# Recognizing a charged helical surface on a resolvase

A protein surface rich in charged side chains is comfortable in water, and a binder that covers it must replace the hydrogen bonds that water provides. The target here, a resolvase from a Bacillota bacterium, poses this problem on helices and loops where glutamates and arginines lie among small nonpolar patches. The binder is an antibody Fv.

Target sequence: MSREFLAAVDPGREKCGLALMSTDGGVVERRVAPRREALALLVQWTETYGVRTVVLGDGTGSKEFAREIEKSPLAGRVRVCVVDERLSTLAARERYFEEHPPRGWRRLLPRSLQVPPVPYDDFVAAILGERFLAQRAAEPGAPDP

Starting design: VH: EVQLVESGGGLVQPGGSLRLSCAASEFTISNSKMSWVRQAPGKGLEWVSVIYPNGNTNYADSVKGRFTISRDNSKNTLYLQMNSLRAEDTGVYYCARLLYRYFFYWGQGTLVTVSS VL: DIQMTQSPSSLSASVGDRVTITCQASQDFEILVNWYQQKPGKAPKLLIFDLNLKATGVPSRFSASGSGTDFTFTISSLQPEDIATYYCHQYSSGRYTFGQGTRLEIK

Co-folded model of the target and the binder:
């Protein structure tokens, strides 16, 4: 197993996308959870996987969620890191269809017109985590033998 | 550190077959998008194939129907089965691991030479 | 498929020079372009991704920009260790396309 883990979150008003990532770049778990349950899941991941880093986008909703973290049991236990979320929703839709190709008549539609039948906020979270890992300078949490 | 080590390259005649292997360490291959990228001598990079965490695959048109990407998760190893080889398939074959849509980790490559 | 055309195909410059490489996509599909460096005998290395984001450890002299179909990669002050071939790269609809490369040498 990878030695260290981080969490990435795409917080929405009603639901959040969450991705548990190993610092070597693997996506270990993805979840779409009600907004009210997101902090509890993060606490569970800090306890189970030793998560010490939470990755968020740079949008207004993410700033609000970062403030909620600071008022929670996670305060002082995790570091919140911010990444560029430009086009992350469009990218997540494409990634969804890479894993779940459209079927039947929907295959005839241009990809830009295809809509996932389920929420895909967890794919957004995974993309944010991957961006963080790609931009990571030589920091203390880097994968280590 | 993440390492990718390719093997299985060599000299083969046109029409022949070859299987490349890529042993991965320090990460779990089944959780990642994995790819083969090739480079003909003195030429540029050409994407060959990708396999997704859920097992779905995609191929460049130039190799579709002749090449098969696969993996053995118990051995943490990626494979490329190359059939009906042609002279234009000659090149260095890199194993690569993607983050999102970019090739972040690369192996050192294994040379495939297709000639009579 | 989207074609990526790089120019120039090769380039010589002096240490300290500003170097510019361009890449043009055959179609505009809101493309995010990535840039790779490949030193002789080595595997490629990601430098810049998603248009202008720098990968870990990439020196500040490297930058990129672009929009639509036109993308630019710049080394603000060329260093001897920057001798390499540089590739632009894009993803669209499950397929990955590289430019043909630009070989950079020091005079």
């Amino acid at each position: 197993m990878s030695r260290e883990f981080l969490a990435a979150v795409d917080p929405g008003r009603e639901k959040c996308g969450l991705a548990l990532m190993s610092t070597d770049g693997g996506v270990v778990e993805r979840r779409v959870a009600p907004r009210r349950e997101a902090l509890a899941l993060l606490v569970q991941w800090t306890e189970t996987y030793g998560v010490r880093t939470v990755v968020l986008g740079d949008g207004t909703g993410s700033k609000e969620f970062a403030r909620e973290i600071e008022k929670s049991p996670l305060a002082g236990r995790v570091r919140v890191c911010v990444v560029d979320e430009r086009l992350s929703t469009l990218a997540a839709r494409e990634r969804y269809f890479e894993e779940h190709p459209p079927r039947g008549w929907r295959r005839l539609l241009p990809r830009s017109l295809q809509v996932p039948p389920v929420p895909y906020d967890d794919f957004v979270a995974a993309i944010l985590g991957e961006r963080f890992l790609a931009q990571r300078a030589a920091e203390p949490g880097a994968p280590d033998p | 550190e993440v390492q990718l080590v390719e093997s299985g390259g060599g000299l083969v005649q046109p029409g022949g077959s070859l299987r490349l292997s890529c042993a991965a360490s320090e990460f779990t291959i089944s959780n990642s998008k994995m790819s083969w990228v090739r480079q003909a001598p003195g030429k540029g990079l050409e994407w060959v194939s990708v396999i997704y965490p859920n097992g779905n695959t995609n191929y460049a048109d130039s190799v579709k129907g002749r090449f098969t990407i696969s993996r053995d998760n118990s051995k943490n190893t990626l494979y490329l089965q190359m059939n009906s080889l042609r002279a234009e398939d000659t090149g260095v074959y890199y194993c690569a691991r993607l983050l999102y849509r970019y090739f972040f980790y690369w192996g050192q490559g294994t040379l495939v030479t297709v000639s009579s | 498929d989207i074609q990526m055309t790089q120019s120039p195909s090769s380039l010589s410059a002096s240490v300290g020079d500003r170097v510019t490489i361009t890449c043009q996509a055959s179609q505009d599909f809101e493309i995010l372009v990535n840039w790779y460096q490949q030193k002789p005998g080595k595997a490629p290395k990601l430098l810049i991704f998603d248009l202008n984001l720098k990968a870990t450890g990439v020196p500040s002299r490297f930058s990129a920009s672009g929009s639509g179909t036109d993308f630019t990669f710049t080394i603000s002050s060329l260093q001897p260790e920057d001798i390499a071939t540089y590739y632009c790269h894009q993803y669209s609809s499950g397929r990955y396309t590289f430019g043909q490369g630009t070989r950079l040498e020091i005079k």

All structures and binding effects here are computed predictions, and experiments might show otherwise. Numbering is sequential along each chain. Binder residues are marked heavy or light, and all others belong to the target. Each step begins from the best design so far.

## The edges of the site

Light F29E replaces a CDR-L1 phenylalanine that has no lasting contact with the target. Predicted affinity following this mutation turns out lower, and the starting design stays. The complex cannot be modelled reliably, so contacts offer no explanation, though the ring may support its own loop.

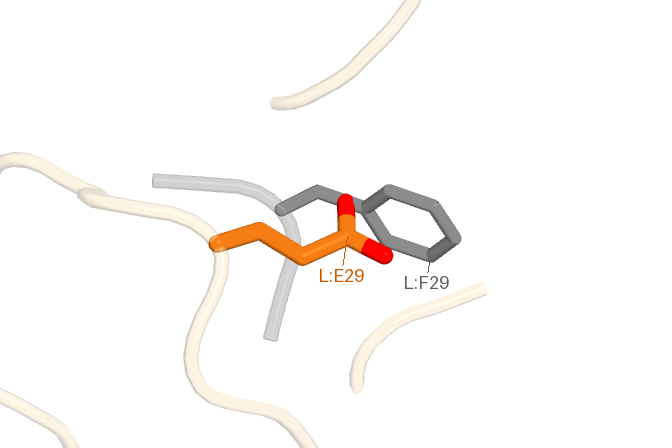
Light F29E, with the old side chain gray and the new one orange; target residues, blue elsewhere, are too distant to be drawn. Only one of the repeated predictions is pictured each time, with dashes for its possible hydrogen bonds; some don't hold up in repeat predictions, and the text doesn't count them.

The next step combines heavy E26I, heavy N31G and light A55L. The original residues only graze the target, at D24, at G26 and V27, and at A134, respectively. With these in place, the binder is predicted to fall far short of the starting design. No dependable binding pose emerges, and no single mutation can be blamed.

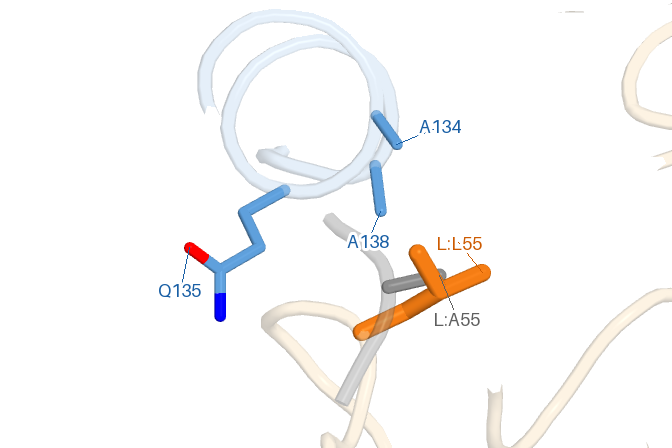
Light A55L beside target A134, Q135 and A138.

## CDR-H3 and its neighbors on the helices

Heavy Y100H alters a CDR-H3 tyrosine that rests against A91, I127 and E130 and makes a backbone hydrogen bond to E130. Once histidine is introduced, the modelled interaction strengthens greatly, and the mutation is carried forward. Histidine gives up A91 but keeps the other contacts. A smaller polar ring probably fits more easily among the surrounding charges.

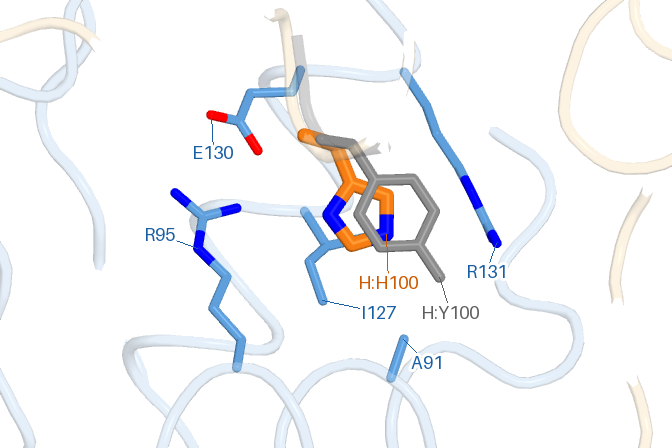
Heavy Y100H among target A91, R95, I127, E130 and R131.

Heavy F104L, light K54R and light Y91F come together. The phenylalanine covers A134 and A137, the lysine brushes Q135, and the tyrosine both leans on and hydrogen-bonds to E98. Computed affinity turns out far lower, and all are discarded. The pose is uncertain; the missing hydroxyl and the smaller cover over the alanines are both plausible causes.

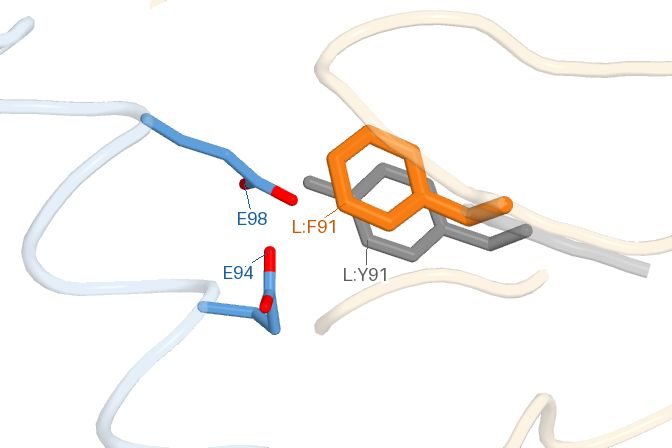
Light Y91F beside target E94 and E98.

Heavy Y52T and heavy Y102H change tyrosines lying against E98 and A134, respectively. Alongside them, light D50W replaces an aspartate with a salt bridge to R131 and a backbone hydrogen bond to R86. This binder is predicted to underperform the best design so far by a wide margin. It cannot be placed with confidence. Trading a charge partner for a bulky ring may be costly, but that change is not isolated.

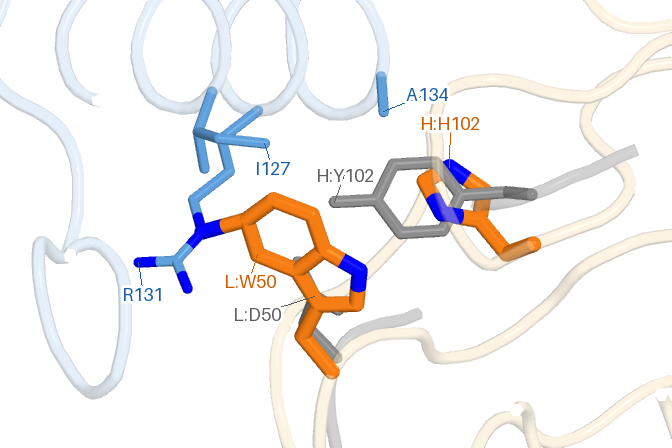
Light D50W and heavy Y102H near target I127, R131 and A134.

Light Y91L, made alone, replaces the CDR-L3 tyrosine that hydrogen-bonds to E98. Once leucine is introduced, the predicted interaction weakens, so tyrosine stays. Leucine still touches E98 but cannot donate a hydrogen bond, which likely leaves the carboxylate less well satisfied. Heavy N56 also loses its bond to the E98 backbone, and heavy R101 lets go of A91 and E94, although heavy H100 gains contact with A91 and R95.

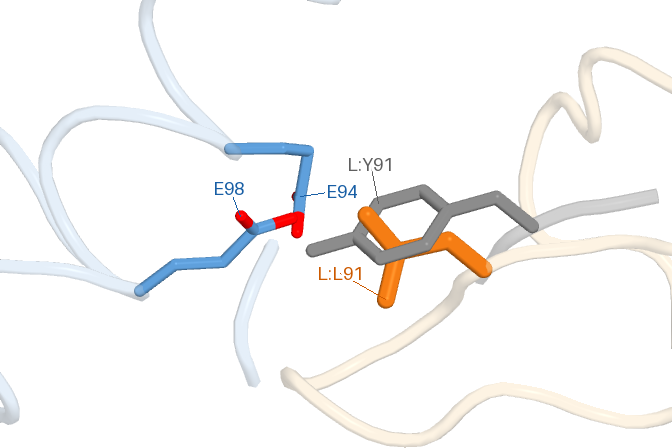
Light Y91L beside target E94 and E98.

Heavy E26D, heavy R101I and light S93A follow. The arginine sits against A91 and pairs with E94, while the glutamate merely skims M1 and D24, and the serine R111. Predicted affinity turns out essentially unchanged, and the set is not adopted. Isoleucine makes no persistent contact and the other replacements remain marginal. The E94 salt bridge thus seems dispensable, perhaps because water serves these charges about as well.

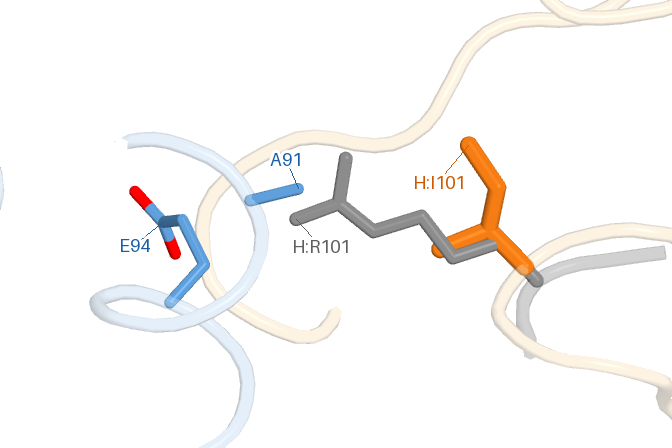
Heavy R101I beside target A91 and E94.

## CDR-L2 and the end of a helix

Light L53I, light A55R and light S93N are made together. The leucine rests on D84, the alanine grazes A134 and Q135, and the serine grazes R111. With these in place, the binder is predicted to outperform the best design so far, and all three are kept.

Light R55 hydrogen-bonds to the backbone of A134 and A137 and forms a salt bridge with E139. Light I53 adds contact with Q135, light T56 moves its backbone bond from A134 to Q135, and light N93 holds no steady contact. Arginine suits the exposed carbonyls where a helix ends, making it a likely contributor, though its share is not isolated.

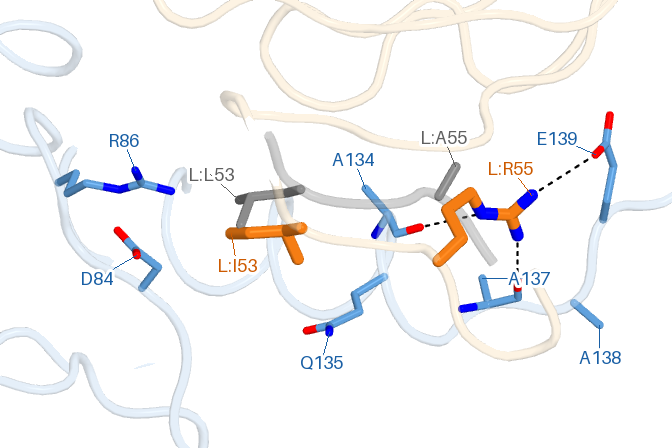
Light A55R and light L53I with target D84, A134, Q135, A137 and E139.

Light I53N puts an amide where isoleucine meets D84 and Q135. Once it is introduced, the computed interaction persists nearly unaltered, and isoleucine is retained. Asparagine hydrogen-bonds to D84, and light F49 gains contact with R131, apparently offsetting the lost packing.

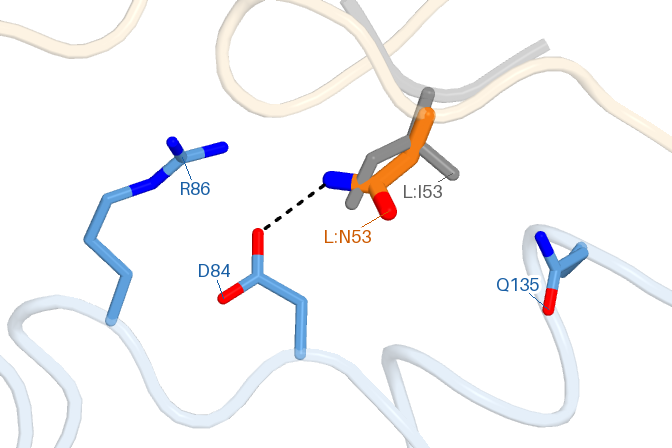
Light I53N near target D84, R86 and Q135.

Light N52S shortens a side chain that hydrogen-bonds to R86. Predicted affinity following this mutation turns out far lower, so asparagine stays. Serine still bonds to R86, so the local contact does not explain the loss. Across the interface, heavy N54 and heavy N56 lose their bonds to the backbone of E99 and E98, and heavy R101 leaves A91. The shorter link may subtly change how the Fv sits.

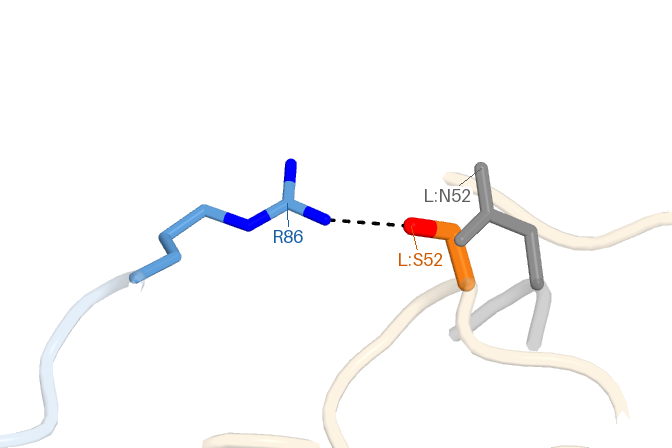
Light N52S beside target R86.

Heavy T57I, at a position without regular target contact, is combined with light N52S and light Y91L, which replace the hydrogen-bond partners of R86 and E98. The resulting binder is predicted to trail the best design so far badly. Serine keeps its bond, leucine only packs against E98, and the pose shifts. Light E30 gains a salt bridge with R93 while heavy R97 loses its own with D24. The result agrees with the separate effects of both light mutations.

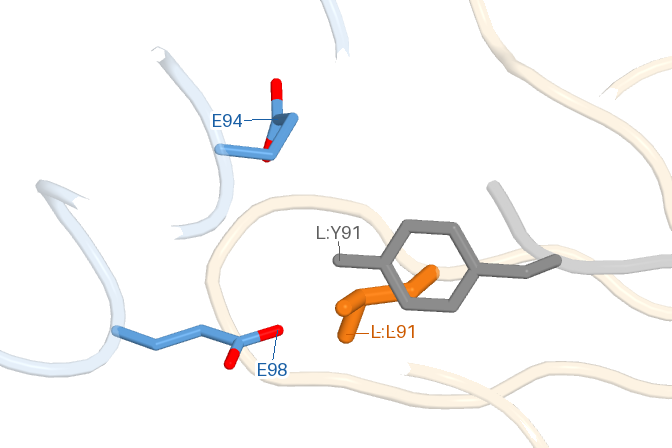
Light Y91L with target E94 and E98.

## The loops flanking the helices

Heavy E26D, heavy F27L and heavy Y105N all lie near D24. The glutamate grazes it, the phenylalanine packs against it, and the tyrosine bonds to its backbone while resting on P140. Once these are introduced, the modelled interaction remains about as strong, and they are not kept. Only glancing contacts survive at these positions, and heavy R97 loses its D24 salt bridge and G25 packing, suggesting that this edge contributes little.

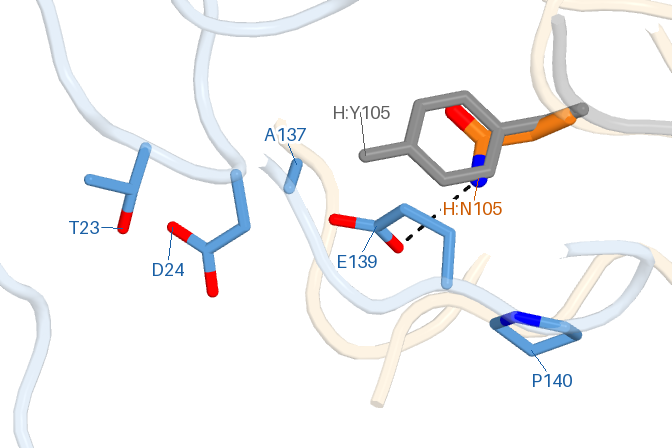
Heavy Y105N near target T23, D24, A137, E139 and P140.

Heavy Y52R, light R55A and light N93G replace, respectively, the tyrosine against E98, the arginine engaging A134, A137 and E139, and an asparagine with no lasting partner. Computed affinity turns out far lower, and the set is dropped. Heavy R52 pairs with E98, but light A55 holds nothing, the pose moves, and heavy N54 and heavy N56 lose their bonds to the target backbone. A new salt bridge apparently cannot make up for these losses.

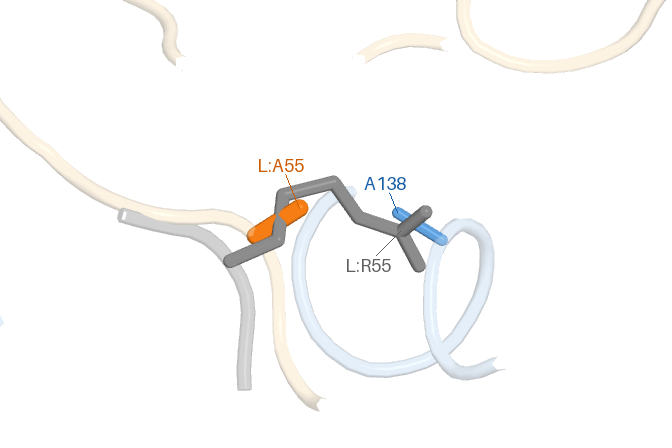
Light R55A near target A138, with the old binder laid onto the new pose.

## Around target E130 and R131

Heavy H100F replaces the histidine against I127 and E130. It comes with heavy F104L, at the ring covering A134 and A137, and light R55A, at the arginine holding the helix end. With these in place, the binder is predicted to fall far below the best design so far. In a shifted pose, heavy F100 reaches R95 and E98 as well but lacks the backbone bond to E130. Heavy L104 loses A137, and light A55 only skims the target. A nonpolar ring among charges may be unfavorable, though the effects cannot be separated.

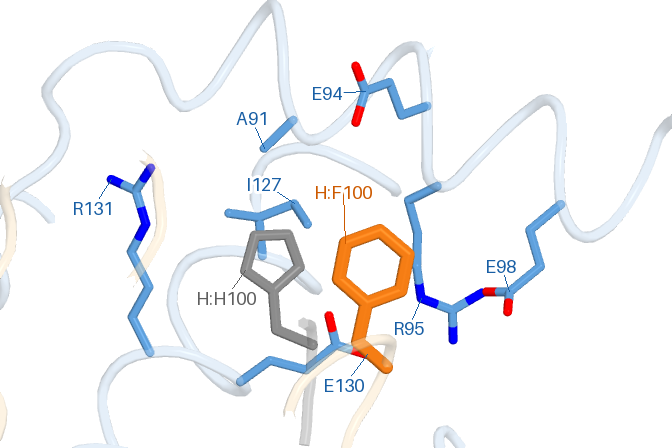
Heavy H100F among target R95, E98, I127, E130 and R131.

Light L32I, light D50E and light Y91N change the leucine against L87, the aspartate engaging R86 and R131, and the tyrosine bonded to E98. Once they are introduced, the predicted interaction weakens sharply, and none is kept. Glutamate preserves the R131 salt bridge but not the R86 bond, isoleucine scarcely reaches L87, asparagine loses E98, and the pose shifts. Reach and shape seem to matter even when chemical character is conserved.

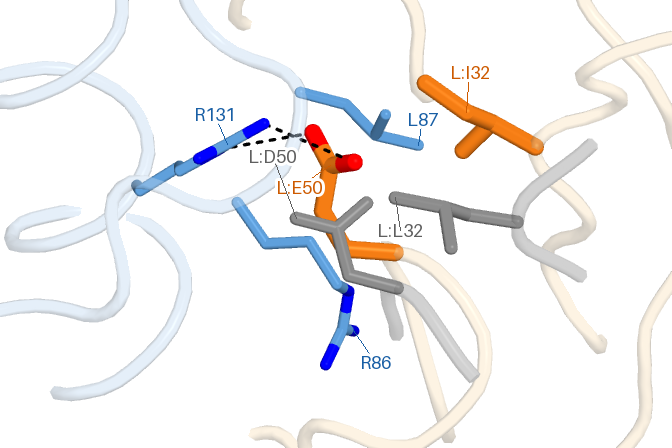
Light D50E and light L32I with target R86, L87 and R131.

## The whole interface

The best design overall carries heavy Y100H with light L53I, light A55R and light S93N. It is predicted to bind far better than the start, and its interface is modelled with confidence.

Final design: VH: EVQLVESGGGLVQPGGSLRLSCAASEFTISNSKMSWVRQAPGKGLEWVSVIYPNGNTNYADSVKGRFTISRDNSKNTLYLQMNSLRAEDTGVYYCARLLHRYFFYWGQGTLVTVSS VL: DIQMTQSPSSLSASVGDRVTITCQASQDFEILVNWYQQKPGKAPKLLIFDLNIKRTGVPSRFSASGSGTDFTFTISSLQPEDIATYYCHQYSNGRYTFGQGTRLEIK

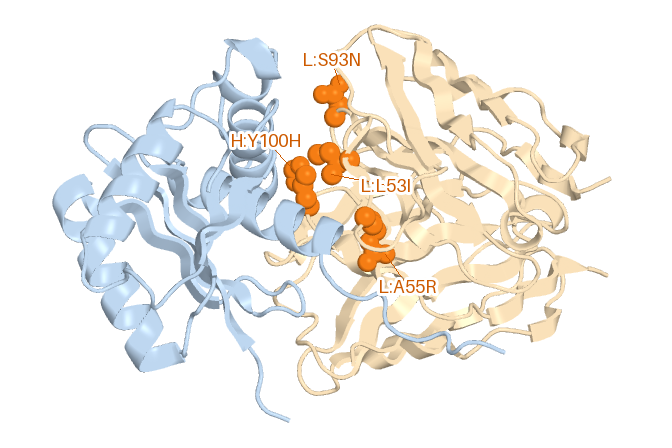
The final complex, with the target pale blue, the binder pale orange and side chains that differ from the start as orange spheres.

The predictions favor histidine at heavy 100, against I127 and E130, asparagine at light 52 for R86, and tyrosine at light 91, long enough to hydrogen-bond to E98. Single mutations support each of these choices. Combined mutations suggest keeping arginine at light 55 for the helix end and E139, aspartate at light 50 for R131, and aromatic rings at heavy 102 and heavy 104 over A134. The bond from heavy N56 to the E98 backbone may signal good seating, since it disappears in every weaker variant that can be placed.

Light 53 accepts either packing or a hydrogen bond, and heavy 101 and the edge near D24 appear tolerant. The predictions disfavor shortening the hydrogen-bonding side chains at light 52 and light 91, putting glutamate at light 29, and combinations that gain a salt bridge while giving up bonds to the target's backbone.